Shikimate kinase phosphorylates shikimate on the pathway to the aromatic amino acids. The site considered here combines several helices with neighboring loops, offering a nanobody both hydrophobic patches and charged side chains.

Target sequence: MLRYRGVSIWTVRVKAKKNVVLVGPMGTGKTTIGKLLAKELQFEFVDSDREIEARCGADIPWIFDVEGEVGFRGREKSVIADLSQRDAVVIATGGGAVVDPDNQIALKENGFIVYLHTSVEQQYQRTRKDRKRPLLRSEDPLSVLKKLMSVREPIYRSIADLIISTDSKRPKGVVRDIVKTLRASREETVER

Starting nanobody: EVQLVESGGGLVQPGGSLTLSCAASGSSISTYWMAWYRQAPGKKRELVAGISSGGKPRYMDSVKGRFTISRDNAKNSVYLQMNSLRAEDTAVYYCAAKYYYDYDPPFAREYWGQGTLVTVSS

Structure prediction before any mutation:
């Protein structure tokens, strides 16, 4: 039984992380992996985008149309701050949530941050194979994804405590690797 | 690659009704947020109503209770039923399809129709 179950008892000499945070762009499996991970850890699972929608009583596209990006990002920041103060939560973040430095600080303070890395090629192929999804804007969707990741990738890597590739991996395998790392990291910290 | 064509506009008396249609072609709109906007002469274009990919509608307060947005993904179409029309509803009405990759506006896709004129006058 892990110390993450229910009410975790913090006995460590270092500020132990009480949450797990999944970061990465759309199409990396944050929701699927996050739900499985939360089940394994006996944590709650929360998707920050779904929490924004629940609190607003509106879908995110509506929020953008009514309040603009500034309004959405303000609501996102408020939700991130609130979720970060909870204990024993697996938080799946929106792909752009970590761009704001205040969100980075909030998430790192109480969360073990896992970057779910998916190559741009795999992001493109997963998006392209969904025949009912629109292609990205412009004539070259792969170029758009590369541009997005050129901005986002350094941020994800700089804040992450663990980077796991999801290329050619099943969600349960990714969860297993995360759990193994979490157990090893906490045992080292607590026993020292 | 989504093309949108509005139809159904026209002249109507106050208190009357119109149904606007937005036919999409090129690609399916099933995953898009679909919305109706309007622009009255000399005014900024304003949101009227939107509908999620799952079919959940939203309305601005100025039209709530009078307008109904709906979608038929099998027909690749969106509709706006406008009842109890008022003079202030006079505008060019635009259909829009919006998709936000990771809810990031620089990487959003937006498609707009050319508009259909609705005139509410005696």
């Amino acid at each position: 039984m892990l110390r993450y179950r229910g009410v975790s008892i913090w006995t460590v000499r270092v500020k132990a992380k009480k949450n797990v945070v999944l970061v990465g762009p759309m199409g990396t499996g944050k929701t699927t992996i996050g739900k499985l991970l939360a089940k394994e850890l006996q944590f709650e699972f929360v998707d920050s985008d779904r929490e924004i929608e629940a609190r607003c009583g509106a879908d995110i596209p509506w929020i953008f149309d009514v309040e603009g990006e500034v309004g959405f990002r303000g609501r996102e920041k408020s939700v991130i701050a609130d979720l970060s103060q909870r204990d024993a939560v697996v938080i799946a973040t929106g792909g752009g949530a970590v761009v704001d430095p205040d969100n980075q600080i909030a998430l790192k303070e109480n969360g073990f941050i896992v970057y779910l890395h998916t190559s741009v090629e795999q992001q493109y192929q997963r998006t392209r194979k969904d025949r009912k999804r629109p292609l990205l804007r412009s004539e070259d969707p792969l170029s758009v994804l590369k541009k997005l990741m050129s901005v986002r990738e350094p941020i994800y890597r700089s804040i992450a405590d663990l980077i796991i590739s999801t290329d050619s991996k099943r969600p349960k395998g990714v969860v297993r690797d995360i759990v193994k790392t979490l157990r090893a990291s906490r045992e080292e910290t607590v026993e020292r | 690659e989504v093309q949108l064509v509005e139809s159904g506009g026209g002249l109507v008396q106050p208190g009357g009704s119109l149904t606007l249609s937005c036919a999409a072609s090129g690609s399916s709109i099933s995953t898009y947020w679909m919305a109706w906007y309007r622009q009255a002469p000399g005014k900024k274009r304003e949101l009227v109503a939107g509908i999620s990919s799952g079919g959940k509608p939203r309305y601005m307060d100025s039209v709530k209770g009078r307008f109904t947005i709906s979608r038929d993904n099998a027909k690749n179409s969106v509709y706006l039923q406008m009842n109890s029309l008022r003079a202030e509803d006079t505008a060019v009405y635009y259909c829009a399809a919006k998709y936000y990759y990771d809810y990031d506006p620089p990487f959003a896709r937006e498609y707009w129709g050319q508009g259909t004129l609705v005139t509410v006058s005696s």

All structures and binding outcomes here are computed predictions, not measurements. Each candidate makes one or two replacements in the current lead, the best design so far, and is compared with it. Replacements are always in the nanobody, and numbering runs sequentially along each chain.

## Candidate 1: Y100L

Y100L, in the binding loop CDR3, is predicted to diminish binding. The tyrosine rests against target P61 and F64, and with leucine there is no reliable pose to inspect. This helical patch may prefer a broad aromatic ring.

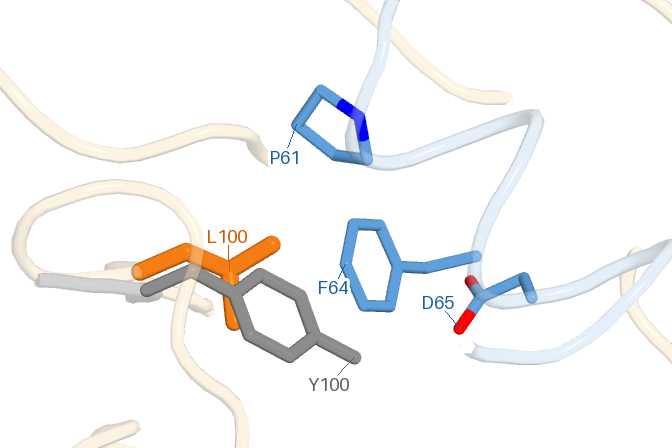
Y100L beside target P61, F64 and D65, with the old side chain in gray, the new one in orange and target residues in blue. The close-ups each come from a single predicted structure, whose polar contacts are dashed; only those that persist from model to model count as bonds in the text.

## Candidate 2: Y99L

With Y99L, one position earlier, predicted affinity falls. Leucine keeps the contact with target P134, but nanobody Y32 loses it, and nanobody Y101 loses its hydrogen bond to the backbone of target M26. The ring may help position its neighbors.

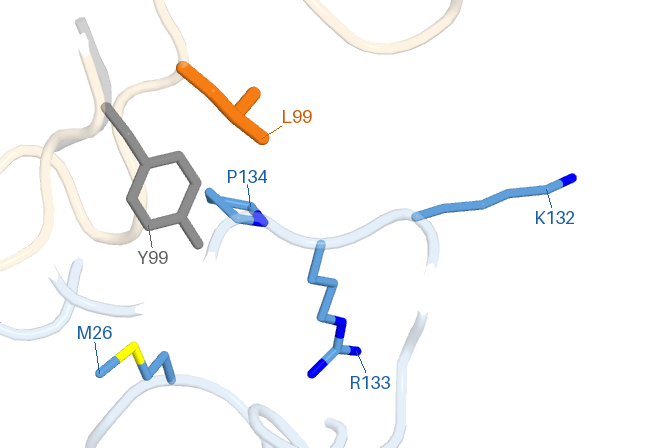
Y99L with target M26, K132, R133 and P134.

## Candidate 3: T31W and W33L

Pairing T31W with W33L in CDR1 has a strongly negative predicted effect. In the current lead, T31 hydrogen-bonds to the backbone of target K132, while W33 covers target D59, P61 and W62 and hydrogen-bonds to D65. The candidate cannot be placed confidently, and either replacement could be responsible.

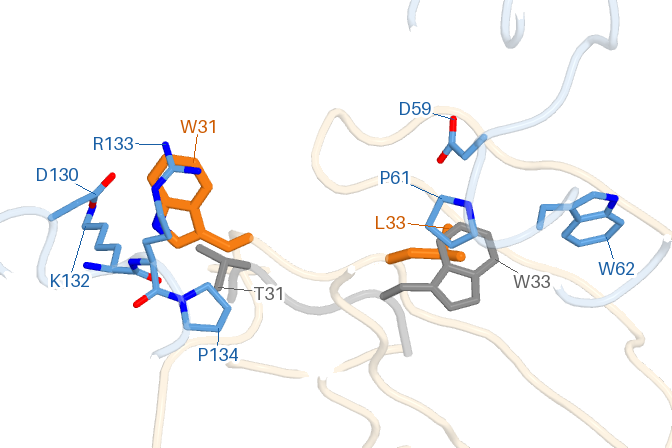
T31W and W33L with target D59, P61, W62 and K132.

## Candidate 4: R58N

R58N, in CDR2, is predicted to boost binding and becomes the current lead. Like arginine, asparagine hydrogen-bonds to the backbone of target G57 and sits against target A58 and W62. These contacts don't explain the gain, though a shorter side chain may give up less flexibility to make them.

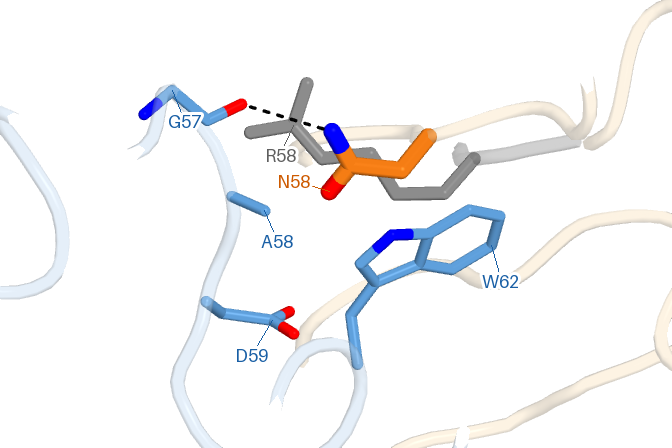
R58N with target G57, A58, D59 and W62.

## Candidate 5: N58R and R109K

Predicted affinity falls when N58R is combined with R109K in CDR3. Position 58 keeps its partners, while position 109 trades packing against target L136 for a glancing contact with R137. Restoring the less favored arginine at 58 could explain the drop, so the lysine's share is unclear.

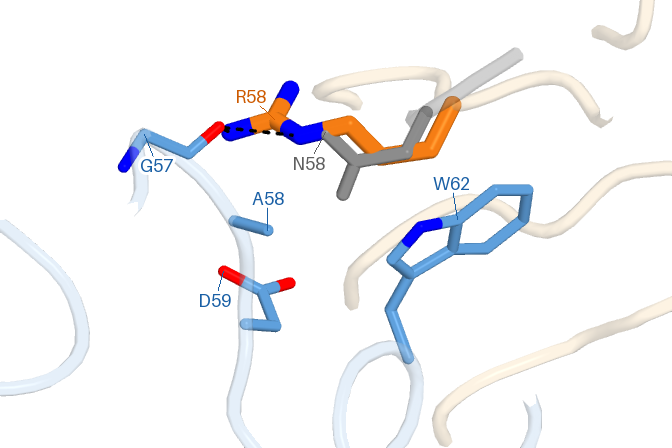
N58R with target G57, A58, D59 and W62.

## Candidate 6: G50F

G50F, in CDR2, is predicted to diminish binding sharply. The glycine only grazes target W62, and phenylalanine yields no dependable pose. There may simply be no room for a ring here.

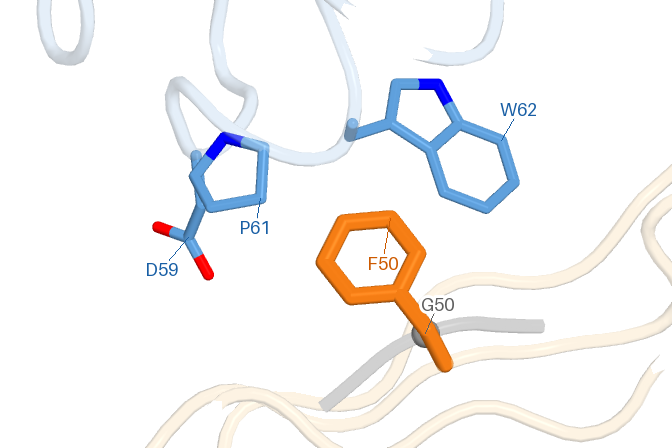
G50F with target D59, P61 and W62.

## Candidate 7: K98S and F107W

The predicted effect of K98S with F107W, both in CDR3, is negative. Serine gives up the lysine's salt bridge to target D65, and tryptophan retains target V144 and L148 but loses K147. The missing charge pair is a plausible cause, although neither replacement is tested alone.

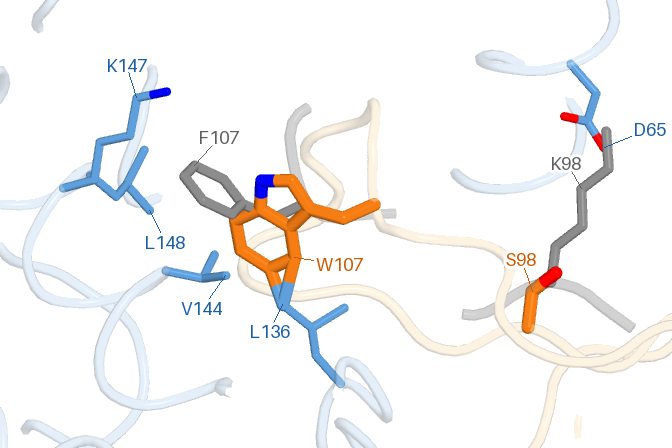
K98S and F107W with target D65, V144, K147 and L148.

## Candidate 8: S52N and P106Y

With S52N in CDR2 and P106Y in CDR3, predicted affinity rises, and both join the current lead. Asparagine hydrogen-bonds to target D59, which the shorter serine hardly reaches. Tyrosine meets target V144, where proline has no stable partner. The pose also shifts, and nanobody K56 gains a hydrogen bond to the backbone of target G57. Either replacement, or both, may supply the benefit.

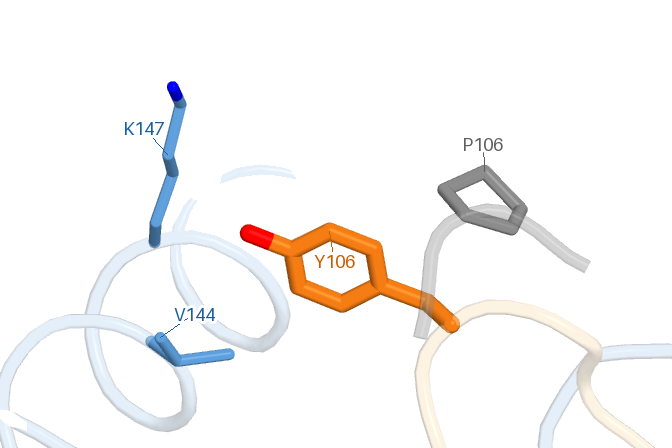
P106Y with target V144 and K147.

## Candidate 9: Y59P and Y106H

Y59P in CDR2, together with Y106H, is predicted to diminish binding. Proline loses a faint contact with target W62, and histidine only brushes target E69 and V144. The nanobody shifts, breaking its K56 hydrogen bond. Reduced packing or a backbone strained by proline could be at fault.

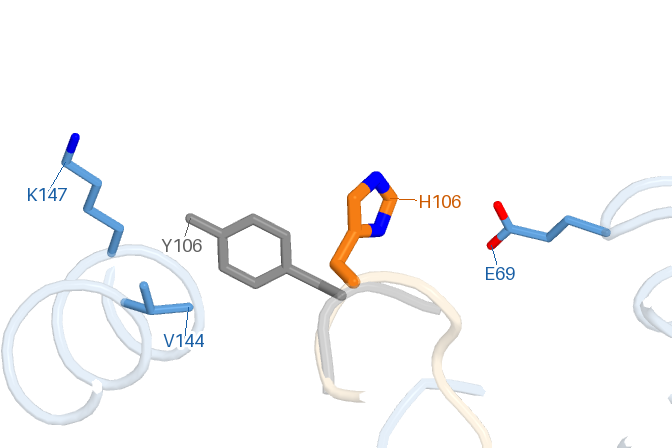
Y106H with target E69, V144 and K147.

## Candidate 10: Y103G

Y103G, in CDR3, has a positive predicted effect and is carried forward. The tyrosine lies against target D49 and I60, whereas glycine hydrogen-bonds to D49 through its backbone. Nanobody K98 and Y100 gain packing against target P61 and I60, respectively, suggesting that removing the ring lets the loop settle more snugly.

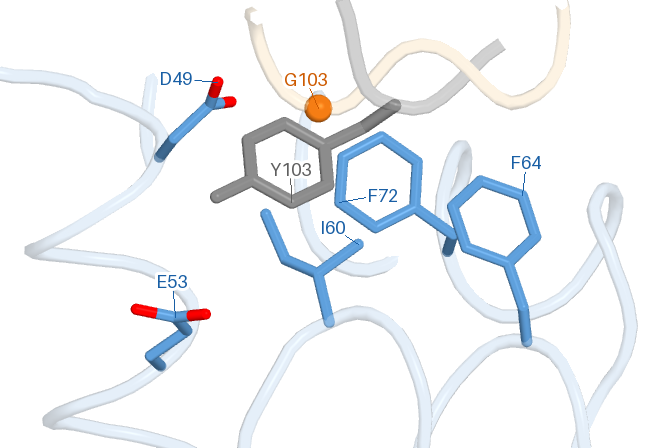
Y103G with target D49, I60, F64 and F72.

## Candidate 11: F107I

F107I leaves predicted affinity about the same, so the current lead keeps phenylalanine. Both side chains nestle against target M26, L145 and L148. This patch appears to accept hydrophobic bulk whether or not it is aromatic.

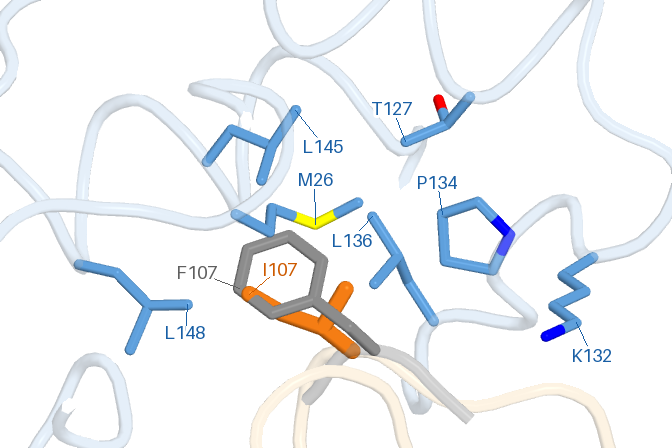
F107I with target M26, L145 and L148.

## Candidate 12: W33T and P105R

Combining W33T in CDR1 with P105R in CDR3 makes predicted affinity fall steeply. Threonine hydrogen-bonds to target D59 but loses W62, and nanobody N52 loses its own bond to D59. Arginine stays against target F64 and adds a salt bridge to E69. The new polar contacts may not repay the lost tryptophan surface, though removing proline could also loosen CDR3.

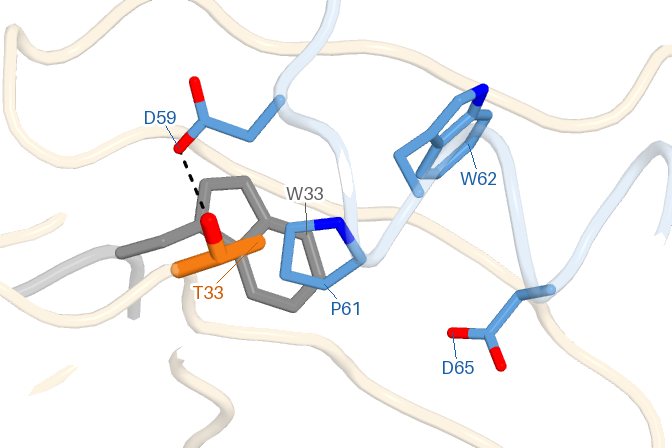
W33T with target D59, P61, W62 and D65.

## Candidate 13: R109Q

The predicted effect of R109Q is roughly neutral, and arginine stays. It contacts target K132 and hydrogen-bonds to the backbone of D130, while glutamine leans on target P134 instead. A positive charge seems dispensable here.

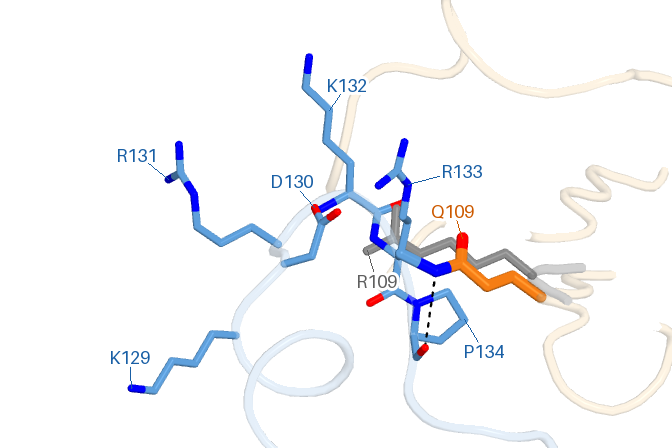
R109Q with target D130, K132 and P134.

## Candidate 14: N58S

N58S is predicted to diminish binding. Serine still touches target W62 but loses both A58 and the hydrogen bond to the G57 backbone. Although polar, it is probably too short to span these partners.

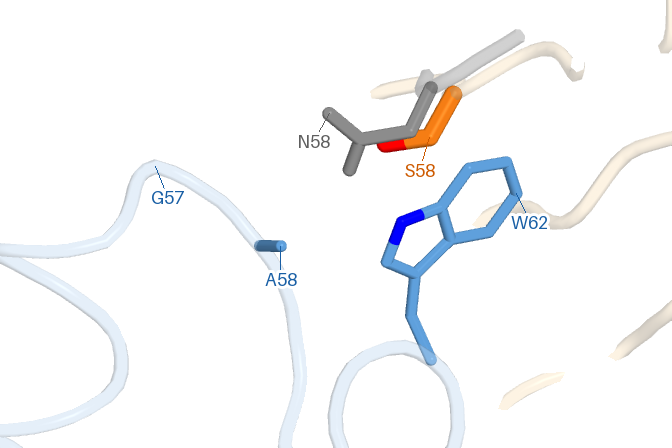
N58S with target G57, A58 and W62.

## Candidate 15: R109N

With R109N, predicted affinity is essentially unchanged, and the current lead stands. The pose shifts, and asparagine exchanges the contacts with target D130 and K132 for hydrogen bonds to the backbone of P134, L135 and R137. This stretch of the target seems to offer several comparable arrangements.

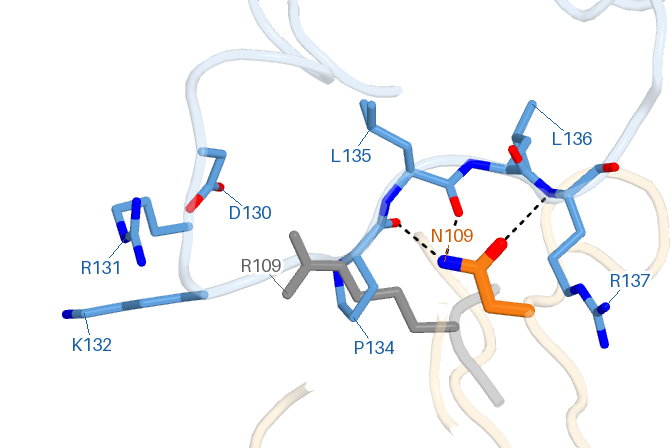
R109N with target D130, K132, P134, L135 and R137.

## Candidate 16: N52R and E110W

N52R in CDR2 plus E110W in CDR3 has a strongly negative predicted effect. Arginine loses the hydrogen bond to target D59 and forms a salt bridge with E53, but approaches the target's positively charged R50. Tryptophan removes the salt bridge to target R133, and the pose moves. Both repulsion and the lost charge pair may contribute.

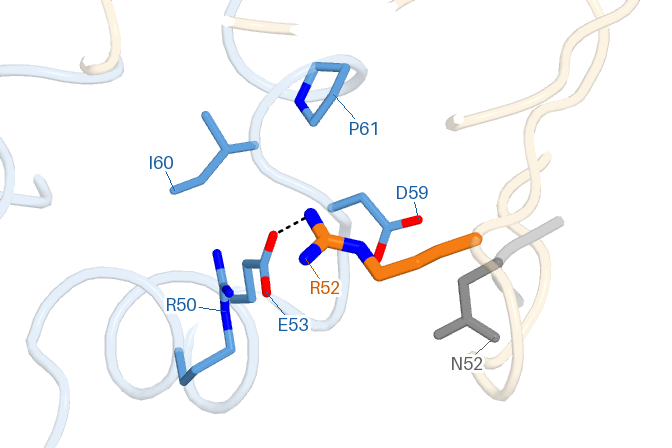
N52R with target R50, E53 and D59.

## Candidate 17: N58W

Predicted affinity falls sharply with N58W. Tryptophan keeps target W62 but loses A58 and the hydrogen bond to G57. Nanobody K56 and M60 also lose their contacts with target G57 and W62, respectively, suggesting that the bulky ring disrupts the surrounding fit.

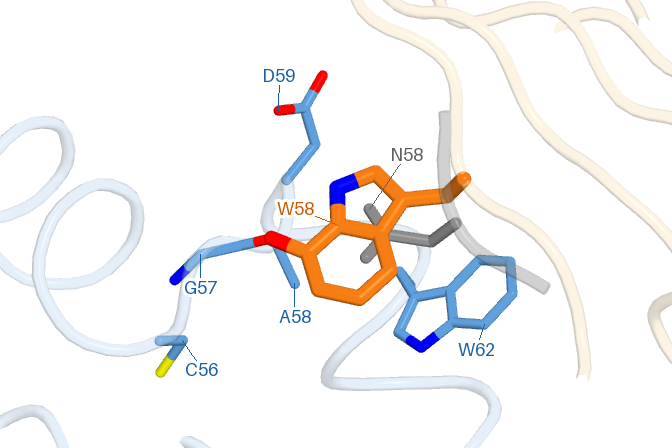
N58W with target G57, A58, D59 and W62.

## The overall best design

Candidate 10 ranks best, carrying S52N, R58N, Y103G and P106Y. Its predicted binding is far better than that of the starting nanobody, with moderate confidence in the modelled interface.

Final sequence: EVQLVESGGGLVQPGGSLTLSCAASGSSISTYWMAWYRQAPGKKRELVAGINSGGKPNYMDSVKGRFTISRDNAKNSVYLQMNSLRAEDTAVYYCAAKYYYDGDPYFAREYWGQGTLVTVSS

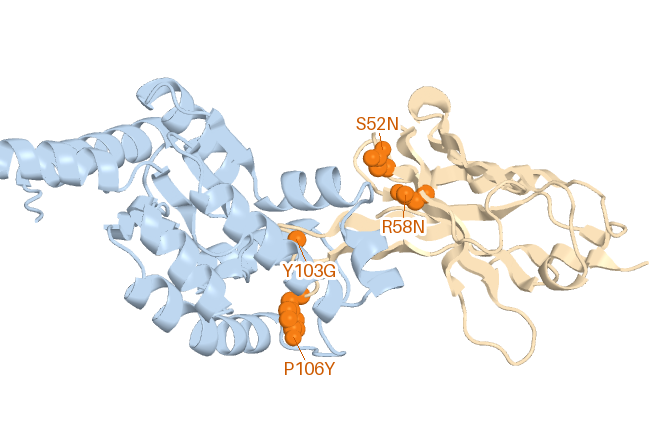
The final complex, with the target in pale blue, the nanobody in pale orange and side chains that differ from the start as orange spheres.

## What this target wants

The predictions favor aromatic cover for the target's helical P61, W62 and F64, supplied by nanobody W33 and Y100. Both candidates lacking W33 fare far worse, though each carries a second replacement. Nearby, the best design uses compact amides at nanobody positions 52 and 58 to hydrogen-bond to target D59 and G57. The evidence is clearest at 58, where asparagine outranks serine, arginine and tryptophan.

In CDR3, the predictions favor glycine over tyrosine at 103, beside target D49. Nanobody Y106 and F107 together cover target M26, L135, L145 and L148, and isoleucine serves about as well at 107. Nanobody K98, D104 and E110 pair with the opposite charges of target D65, R152 and R133, while position 109 accepts several polar side chains.

The predictions argue against large rings at nanobody positions 50 and 58 and against leucine at 99 or 100. Less certainly, since the evidence comes from paired replacements, they discourage breaking the existing salt bridges or placing a positive charge near target R50.